User: A lone phenylalanine stands out at this site, the only aromatic residue in a patch of valine-rich strands and neighbouring loops. The target is a thioesterase domain-containing protein, possibly just one domain of it, and the binder is a 73-residue minibinder.

Target: MSQPEHLRSDYRHFQPITTRWHDNDIYGHVNNVVYYGYFDSAVNAYLIERGGLDIHEGGVVGFVVSSSCDYFASIAFPDRIEVGLRVGKLGNSSVQYELAIFKQGEDEACAAGRFVHVFVDRESNRPVPIPEALRAALAELVVAG

Starting binder: HHSYAGLSPLEQLLFYWDAKRELEGLDGSEEELDEVFDDGLDIVVANNPDLQSERDIRRLERQFKRAVRRRQQ

Predicted starting complex, target first:
Amino acid sequence: MSQPEHLRSDYRHFQPITTRWHDNDIYGHVNNVVYYGYFDSAVNAYLIERGGLDIHEGGVVGFVVSSSCDYFASIAFPDRIEVGLRVGKLGNSSVQYELAIFKQGEDEACAAGRFVHVFVDRESNRPVPIPEALRAALAELVVAG
Amino acid sequence: HHSYAGLSPLEQLLFYWDAKRELEGLDGSEEELDEVFDDGLDIVVANNPDLQSERDIRRLERQFKRAVRRRQQ
Repeated sequence: MSQPEHLRSDYRHFQPITTRWHDNDIYGHVNNVVYYGYFDSAVNAYLIERGGLDIHEGGVVGFVVSSSCDYFASIAFPDRIEVGLRVGKLGNSSVQYELAIFKQGEDEACAAGRFVHVFVDRESNRPVPIPEALRAALAELVVAG
Repeated sequence: HHSYAGLSPLEQLLFYWDAKRELEGLDGSEEELDEVFDDGLDIVVANNPDLQSERDIRRLERQFKRAVRRRQQ
């Protein structure tokens, strides 16, 4: 079974991420658990900055219902990295993000991940249609077949 | 205490099912229900450490399948 290539040119938005000394495990590489933090930061930064997500007063929140990551090459502090972000599927209440980590100057991903959000009403915890501003921002990242 | 927004295990599975159905166009076949339950259970168990016995998991699976079937026409 071959792995799909995850090239920098396949992604629509890039979030710079600062690696930290404490991100490295005892073996000198970023621990796999830390990768999810990088992805989570990139998604939420985009939703806040481009989509107008109001994390303090907003009535809608994204609930992570699924996440996964494939690892191709290690990263380590002090590598300069970016998280590439695209939207693979955009539903009424749900979205599948596709993410990848790139070292500065490299076109092939070190890791590729997938997050699924369901947007819910913060008070009722029921799924709601993705708010218009968030949907417009997410639509900018949809990759066309 | 890792359940999102106080959702029960069943509610979490149903959200997961709804997302998968919406994004992948699932029809709700027995095979699809088995697959989604198996995948979603890993997430639910991680969020609900008290859900450990095989008996409780089997009960949850039955509840999940019943709830999905009731939602279908």

What are the comparisons based on?

Reply: All structures and effects on binding here are computed, not measured. Each step applies one or more substitutions to the running best and is compared with it.

User: Does A19T make the binder bind the target better?

Reply: No, it is predicted to bind worse. This adds a hydroxyl and a branch in helix 1, but neither version can be placed reliably on the target, so contacts offer no explanation. The start remains the running best.

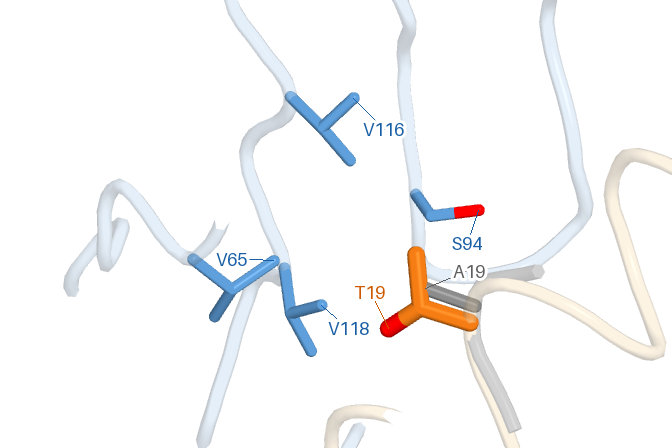
A19T near target V65, S94, V116 and V118, with the old side chain gray, the new one orange and target residues blue. These views use one predicted model apiece and draw its polar contacts as dashes; some don't hold up in repeat predictions, and the text doesn't count them.

User: Is L23E/I43L a gain, a loss or a wash?

Reply: A predicted loss. Helix 1 trades a hydrophobic side chain for an acid, and helix 2 swaps one isomer for another. With the pose still uncertain, neither can be singled out.

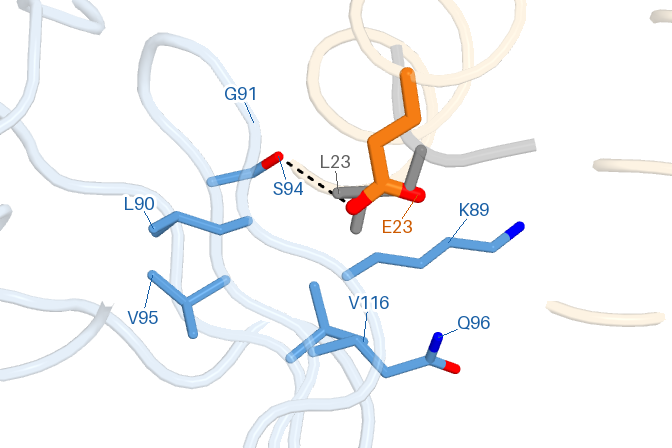
L23E with target K89, L90, S94 and V95.

User: Would L23E alone strengthen the binder's grip?

Reply: No, the modelled grip weakens, so the glutamate is unfavorable even without I43L. Losing hydrophobic surface could be the reason, though there is no dependable pose to show it.

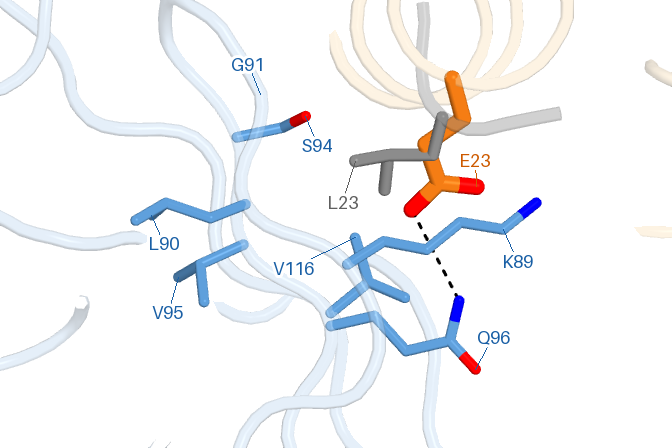
L23E alone, with target K89, L90, V95 and Q96.

User: Does F15L improve binding?

Reply: Yes, predicted binding goes up, and the binder now takes a defined position. Its L15, in helix 1, rests against target V120 and P127. A smaller, flexible hydrophobic side chain may settle there more easily than a rigid ring. F15L enters the running best.

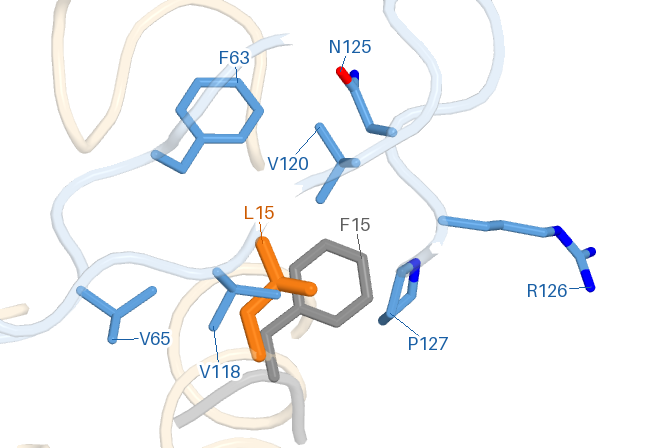
F15L among target F63, V118, V120 and P127.

User: L15R: gain, loss or wash?

Reply: A loss in the prediction. The arginine leaves target V120 and P127, lies along F63, V65 and V118, and hydrogen-bonds to N125, including its backbone. Binder Y16, L23 and E24 gain contacts too. These additions may not repay the cost of putting a charge on a hydrophobic surface, and leucine stays.

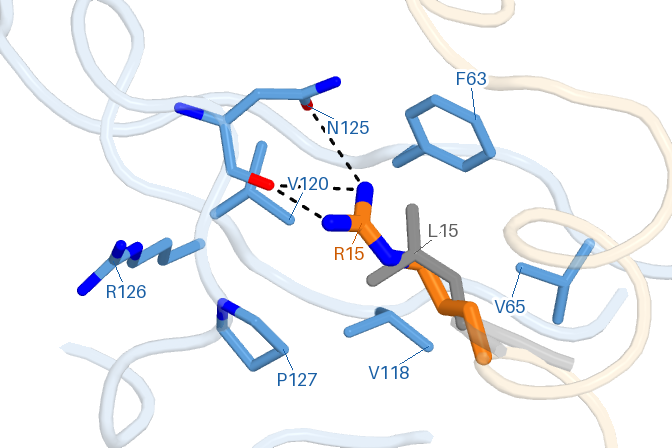
L15R with target F63, V65, V118 and N125.

User: Would L15D tighten the hold?

Reply: No, predicted binding is far weaker, and the binder no longer has a reliable placement. Aspartate lacks arginine's long hydrocarbon stem, so it probably brings its charge right up to the nonpolar patch that leucine covers.

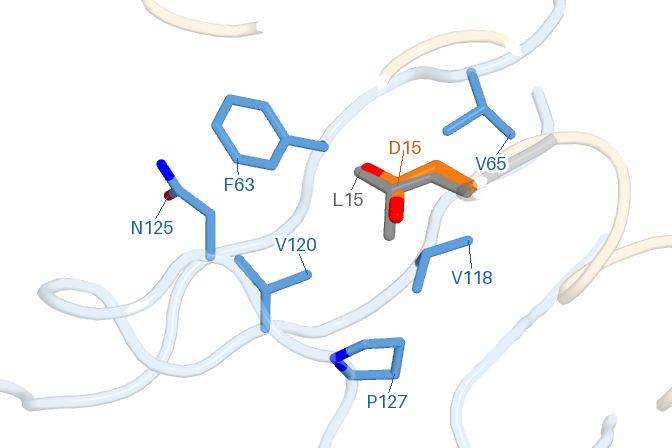
L15D, laid onto the earlier design's pose, near target V118, V120 and P127.

User: Does Y4F/I43L make it bind better?

Reply: Yes, computed binding improves. Y4, in the binder's opening loop, has no lasting contact, whereas F4 nestles against target F63 and V65. Without the hydroxyl, the ring may sit more comfortably on that hydrophobic pair. Position 43 goes from grazing target V65 and S66 to grazing only V65, and binder H2 picks up target R122. The contacts point toward F4, but the substitutions arrive together, and both carry forward.

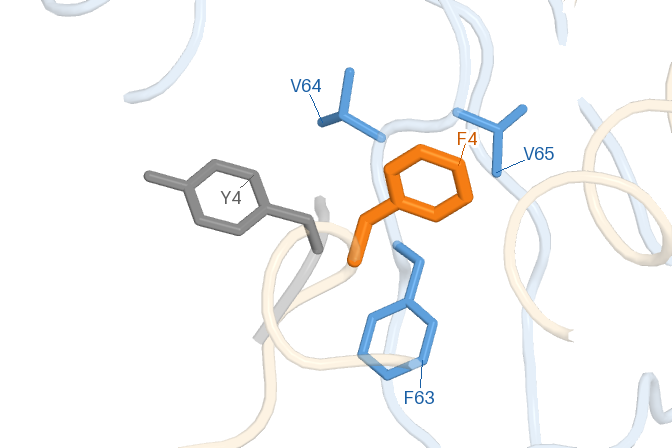
Y4F beside target F63, V64 and V65.

User: Where does E22A land: gain, loss or wash?

Reply: A large predicted loss. E22, in helix 1, lies against the target's G91, N92 and S93 loop, hydrogen-bonding to the backbone of N92, S93 and S94 and to the S94 side chain. A carboxylate is well suited to gathering backbone NH groups and a hydroxyl. Alanine can do none of this, and the pose becomes uncertain, suggesting that the acid anchors the binder.

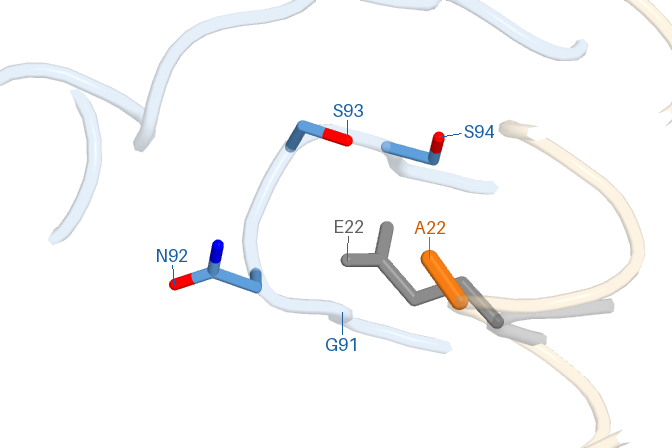
E22A facing target G91, N92, S93 and S94.

User: Would S3G/E22D strengthen the grip?

Reply: Yes, the modelled grip strengthens. D22 keeps glutamate's hydrogen-bond partners with a shorter side chain, while loop position 3 only brushes target F63 as either serine or glycine. Binder L23 gains target L90 and V95, L15 shifts from V120 to V118, and H2 lets go of R122. The shorter acid may seat the helix more snugly, though glycine's flexibility could also contribute. Both join the running best.

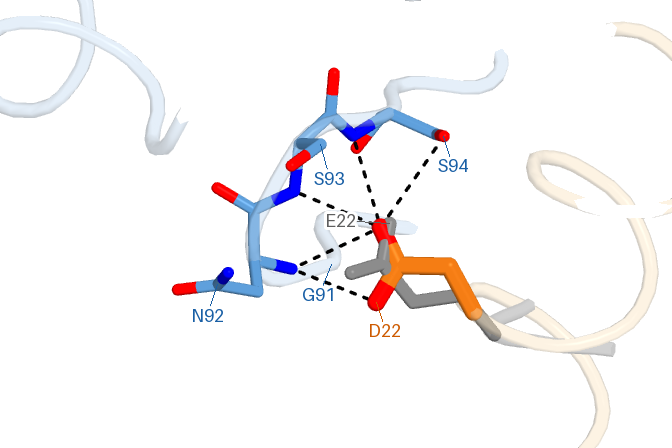
E22D with target G91, N92, S93 and S94.

User: Does F4L/L7E help binding?

Reply: No, it is expected to bind worse. In the opening loop, L4 keeps target F63 but misses V65. L7 touches target F63 and N125, whereas E7 hydrogen-bonds to N125 and gives up F63. Binder E24 and L43 add contacts, but D18 loses target P127. Thinner hydrophobic cover around F63 is a plausible cause, and the pair is dropped.

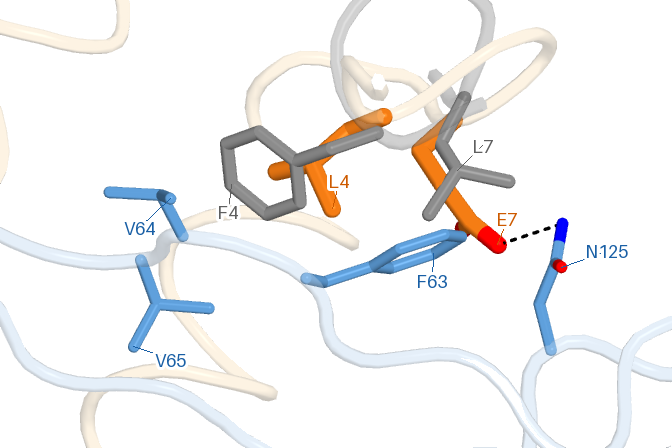
F4L/L7E with target F63, V65 and N125.

User: And is F4L/L7R a gain, a loss or a wash?

Reply: A computed loss. R7 retains target F63 and adds hydrogen bonds to N125, while L4 touches V61 and F63 but again misses V65. Binder E24 gains target K89, and D18 again loses P127. F4L is common to both pairs, which makes it a suspect, although it is not tested alone.

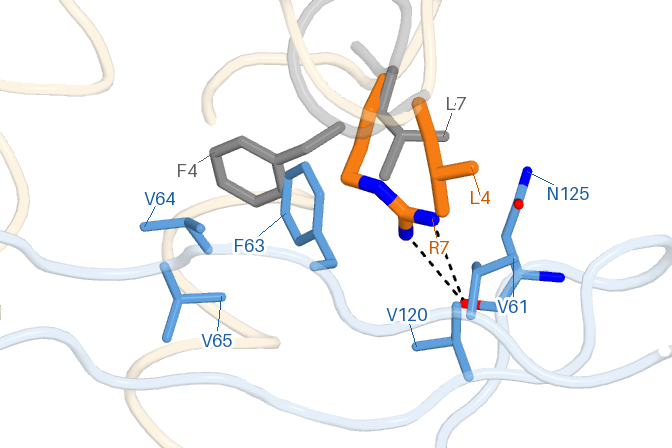
F4L/L7R with target V61, F63, V65 and N125.

User: Would L15F/D18N give a firmer grip?

Reply: No, the predicted grip is much weaker. F15 adds target V120 to leucine's F63, V118 and P127, but N18, also in helix 1, loses aspartate's contact with P127. Binder L7 comes away from target N125, and Y16 and L43 from V65. The ring may prop the binder out of position, though the lost charge could matter too.

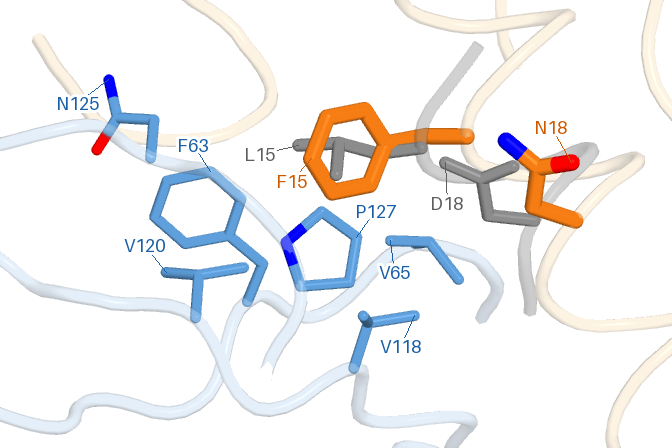
L15F/D18N near target F63, V118, V120 and P127.

User: Does L43I make the binder bind better?

Reply: Yes, predicted binding rises. Restoring the original isoleucine in helix 2 moves its contact from target V65 to S66, while binder L15 loses V118. These small shifts do not clearly explain the gain, but the result hints that Y4F drives the earlier Y4F/I43L improvement. I43 goes into the running best.

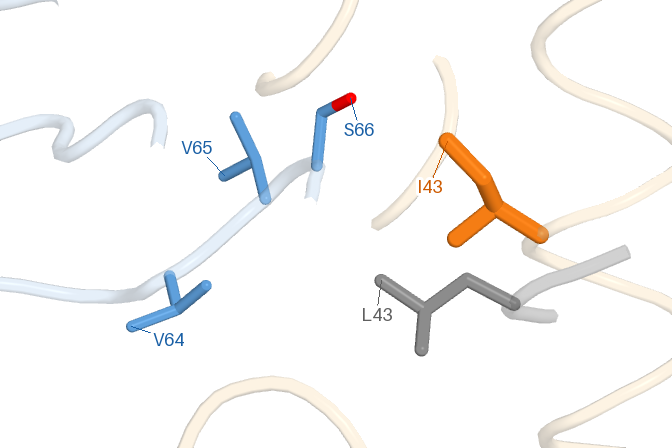
L43I beside target V64, V65 and S66.

User: D42E/A46G: gain, loss or wash?

Reply: A wash, as modelled. Both positions are in helix 2, and neither touches the target consistently before or after, which fits the lack of effect. The running best is unchanged.

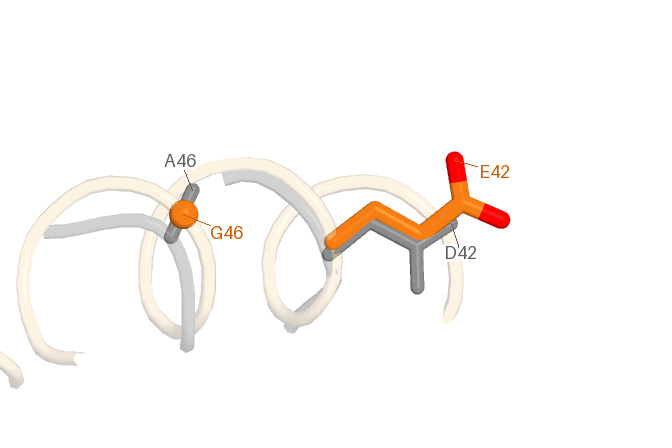
D42E/A46G, with no target residue close enough to draw.

User: Would F4Y/D22L strengthen the hold on the target?

Reply: No, computed binding falls sharply and no trustworthy pose remains. Leucine cannot make D22's hydrogen bonds to the target's N92 to S94 stretch, and tyrosine returns a hydroxyl to the ring that meets target F63 and V65. Since Y4 allows a defined pose earlier and E22A does not, losing the acid is probably the larger problem.

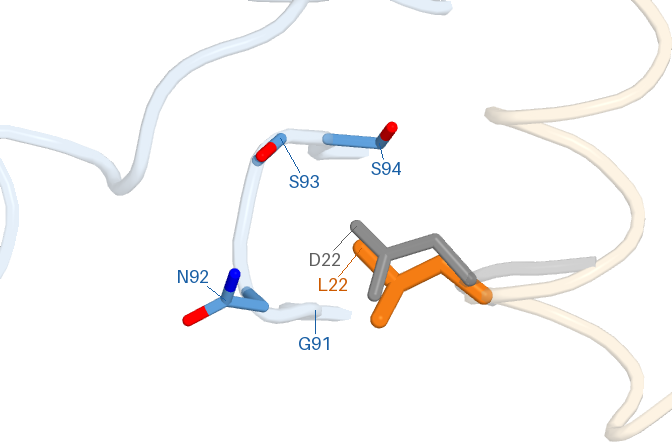
D22L, laid onto the earlier design's pose, with target G91, N92, S93 and S94.

User: Does L15F/E24D improve binding?

Reply: No, the prediction is for worse binding. D24, in helix 1, preserves E24's salt bridge to target K89. F15 adds target V118 and V120 to leucine's F63 and P127, yet binder L7 loses N125 and D18 loses P127. As with L15F/D18N, the ring seems to gain contacts at its neighbours' expense, though a cost from E24D cannot be excluded.

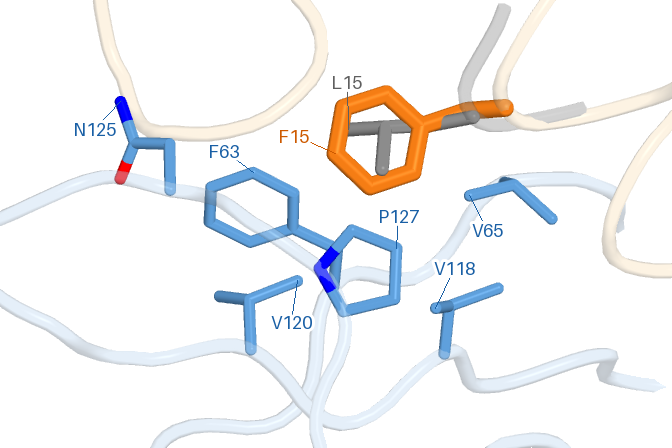
L15F among target F63, V118, V120 and P127.

User: Is F4R a gain, a loss or a wash?

Reply: A predicted loss. Arginine still lies against target F63 but gives up V65, as leucine does. This single substitution supports the idea that position 4 benefits from a nonpolar ring spanning both, so F4 stays.

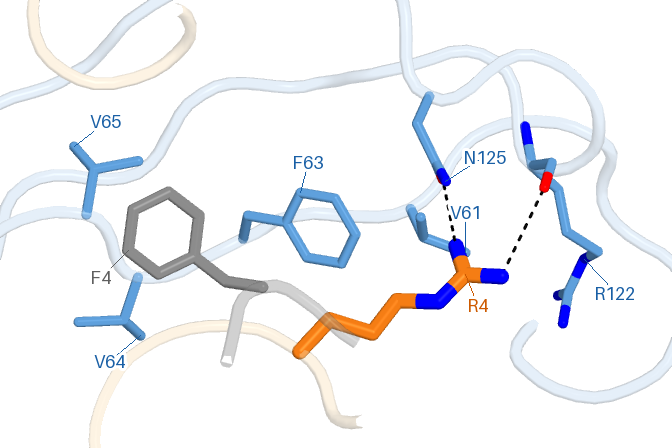
F4R near target V61, F63, V65 and R122.

User: Would R21A strengthen the grip?

Reply: No, modelled binding stays roughly where it is. Although it neighbours D22 in helix 1, position 21 makes no persistent target contact as either residue. The substitution is not kept.

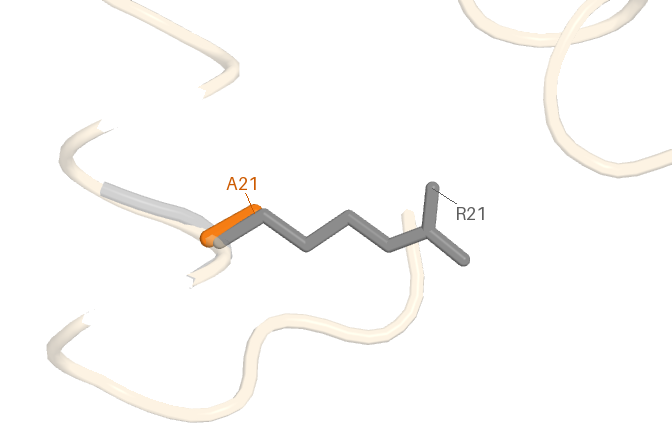
R21A, with no target residue near enough to draw.

User: Does D22G/L23H make it bind better?

Reply: No, it is predicted to bind far worse, and its placement becomes unreliable. Glycine removes the hydrogen-bonding acid and may loosen helix 1. Histidine puts a polar ring where L23 fits against target K89, L90, S94 and V95. Either could hurt, and their effects cannot be separated.

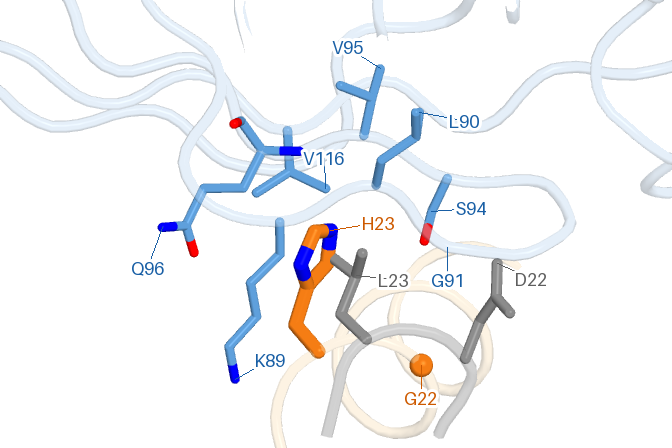
D22G/L23H with target K89, L90, G91, S94 and V95.

User: Which design is best overall?

Reply: The running best after L43I, which differs from the start by S3G/Y4F/F15L/E22D. It has a confidently modelled interface and far better predicted binding than the start.

Final binder: HHGFAGLSPLEQLLLYWDAKRDLEGLDGSEEELDEVFDDGLDIVVANNPDLQSERDIRRLERQFKRAVRRRQQ

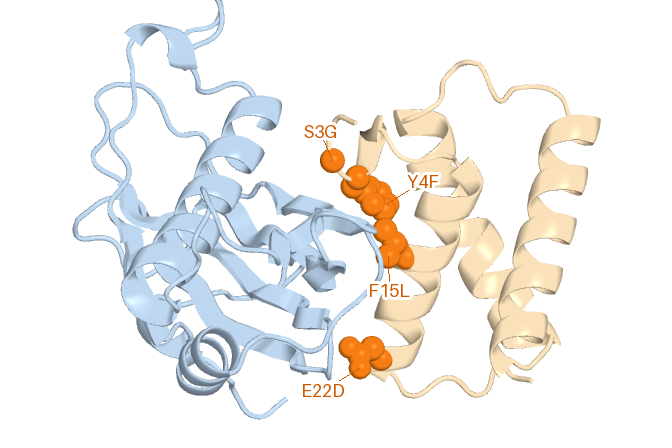
The final complex, with the target pale blue, the binder pale orange and side chains that differ from the start as orange spheres.

User: What does this target want from a binder?

Reply: The predictions favor an acid at binder position 22, hydrogen-bonded to the target's N92 to S94 backbone and the S94 side chain. Both glutamate and aspartate make those bonds, and the best design uses aspartate. Next to it, L23 covers target L90 and V95, and E24 pairs with K89.

Around target F63, they favor hydrophobic side chains of the proper size: phenylalanine at binder position 4, reaching V65, and leucine at 15, reaching P127. L7 also meets F63, though it is never changed alone. Binder Y16 lies against target V65 and S66, D18 against P127, and I43, preferred over leucine, against S66.

They argue against removing the acid at 22, placing a charge at 4 or 15, and probably returning a bulky ring to 15. Threonine at 19 and glutamate at 23 also fare worse, though only in designs with uncertain poses. The substitutions tried at 21, 42 and 46 make little difference. Extra contacts or hydrogen bonds alone do not ensure better predicted binding, especially when they displace a good hydrophobic fit.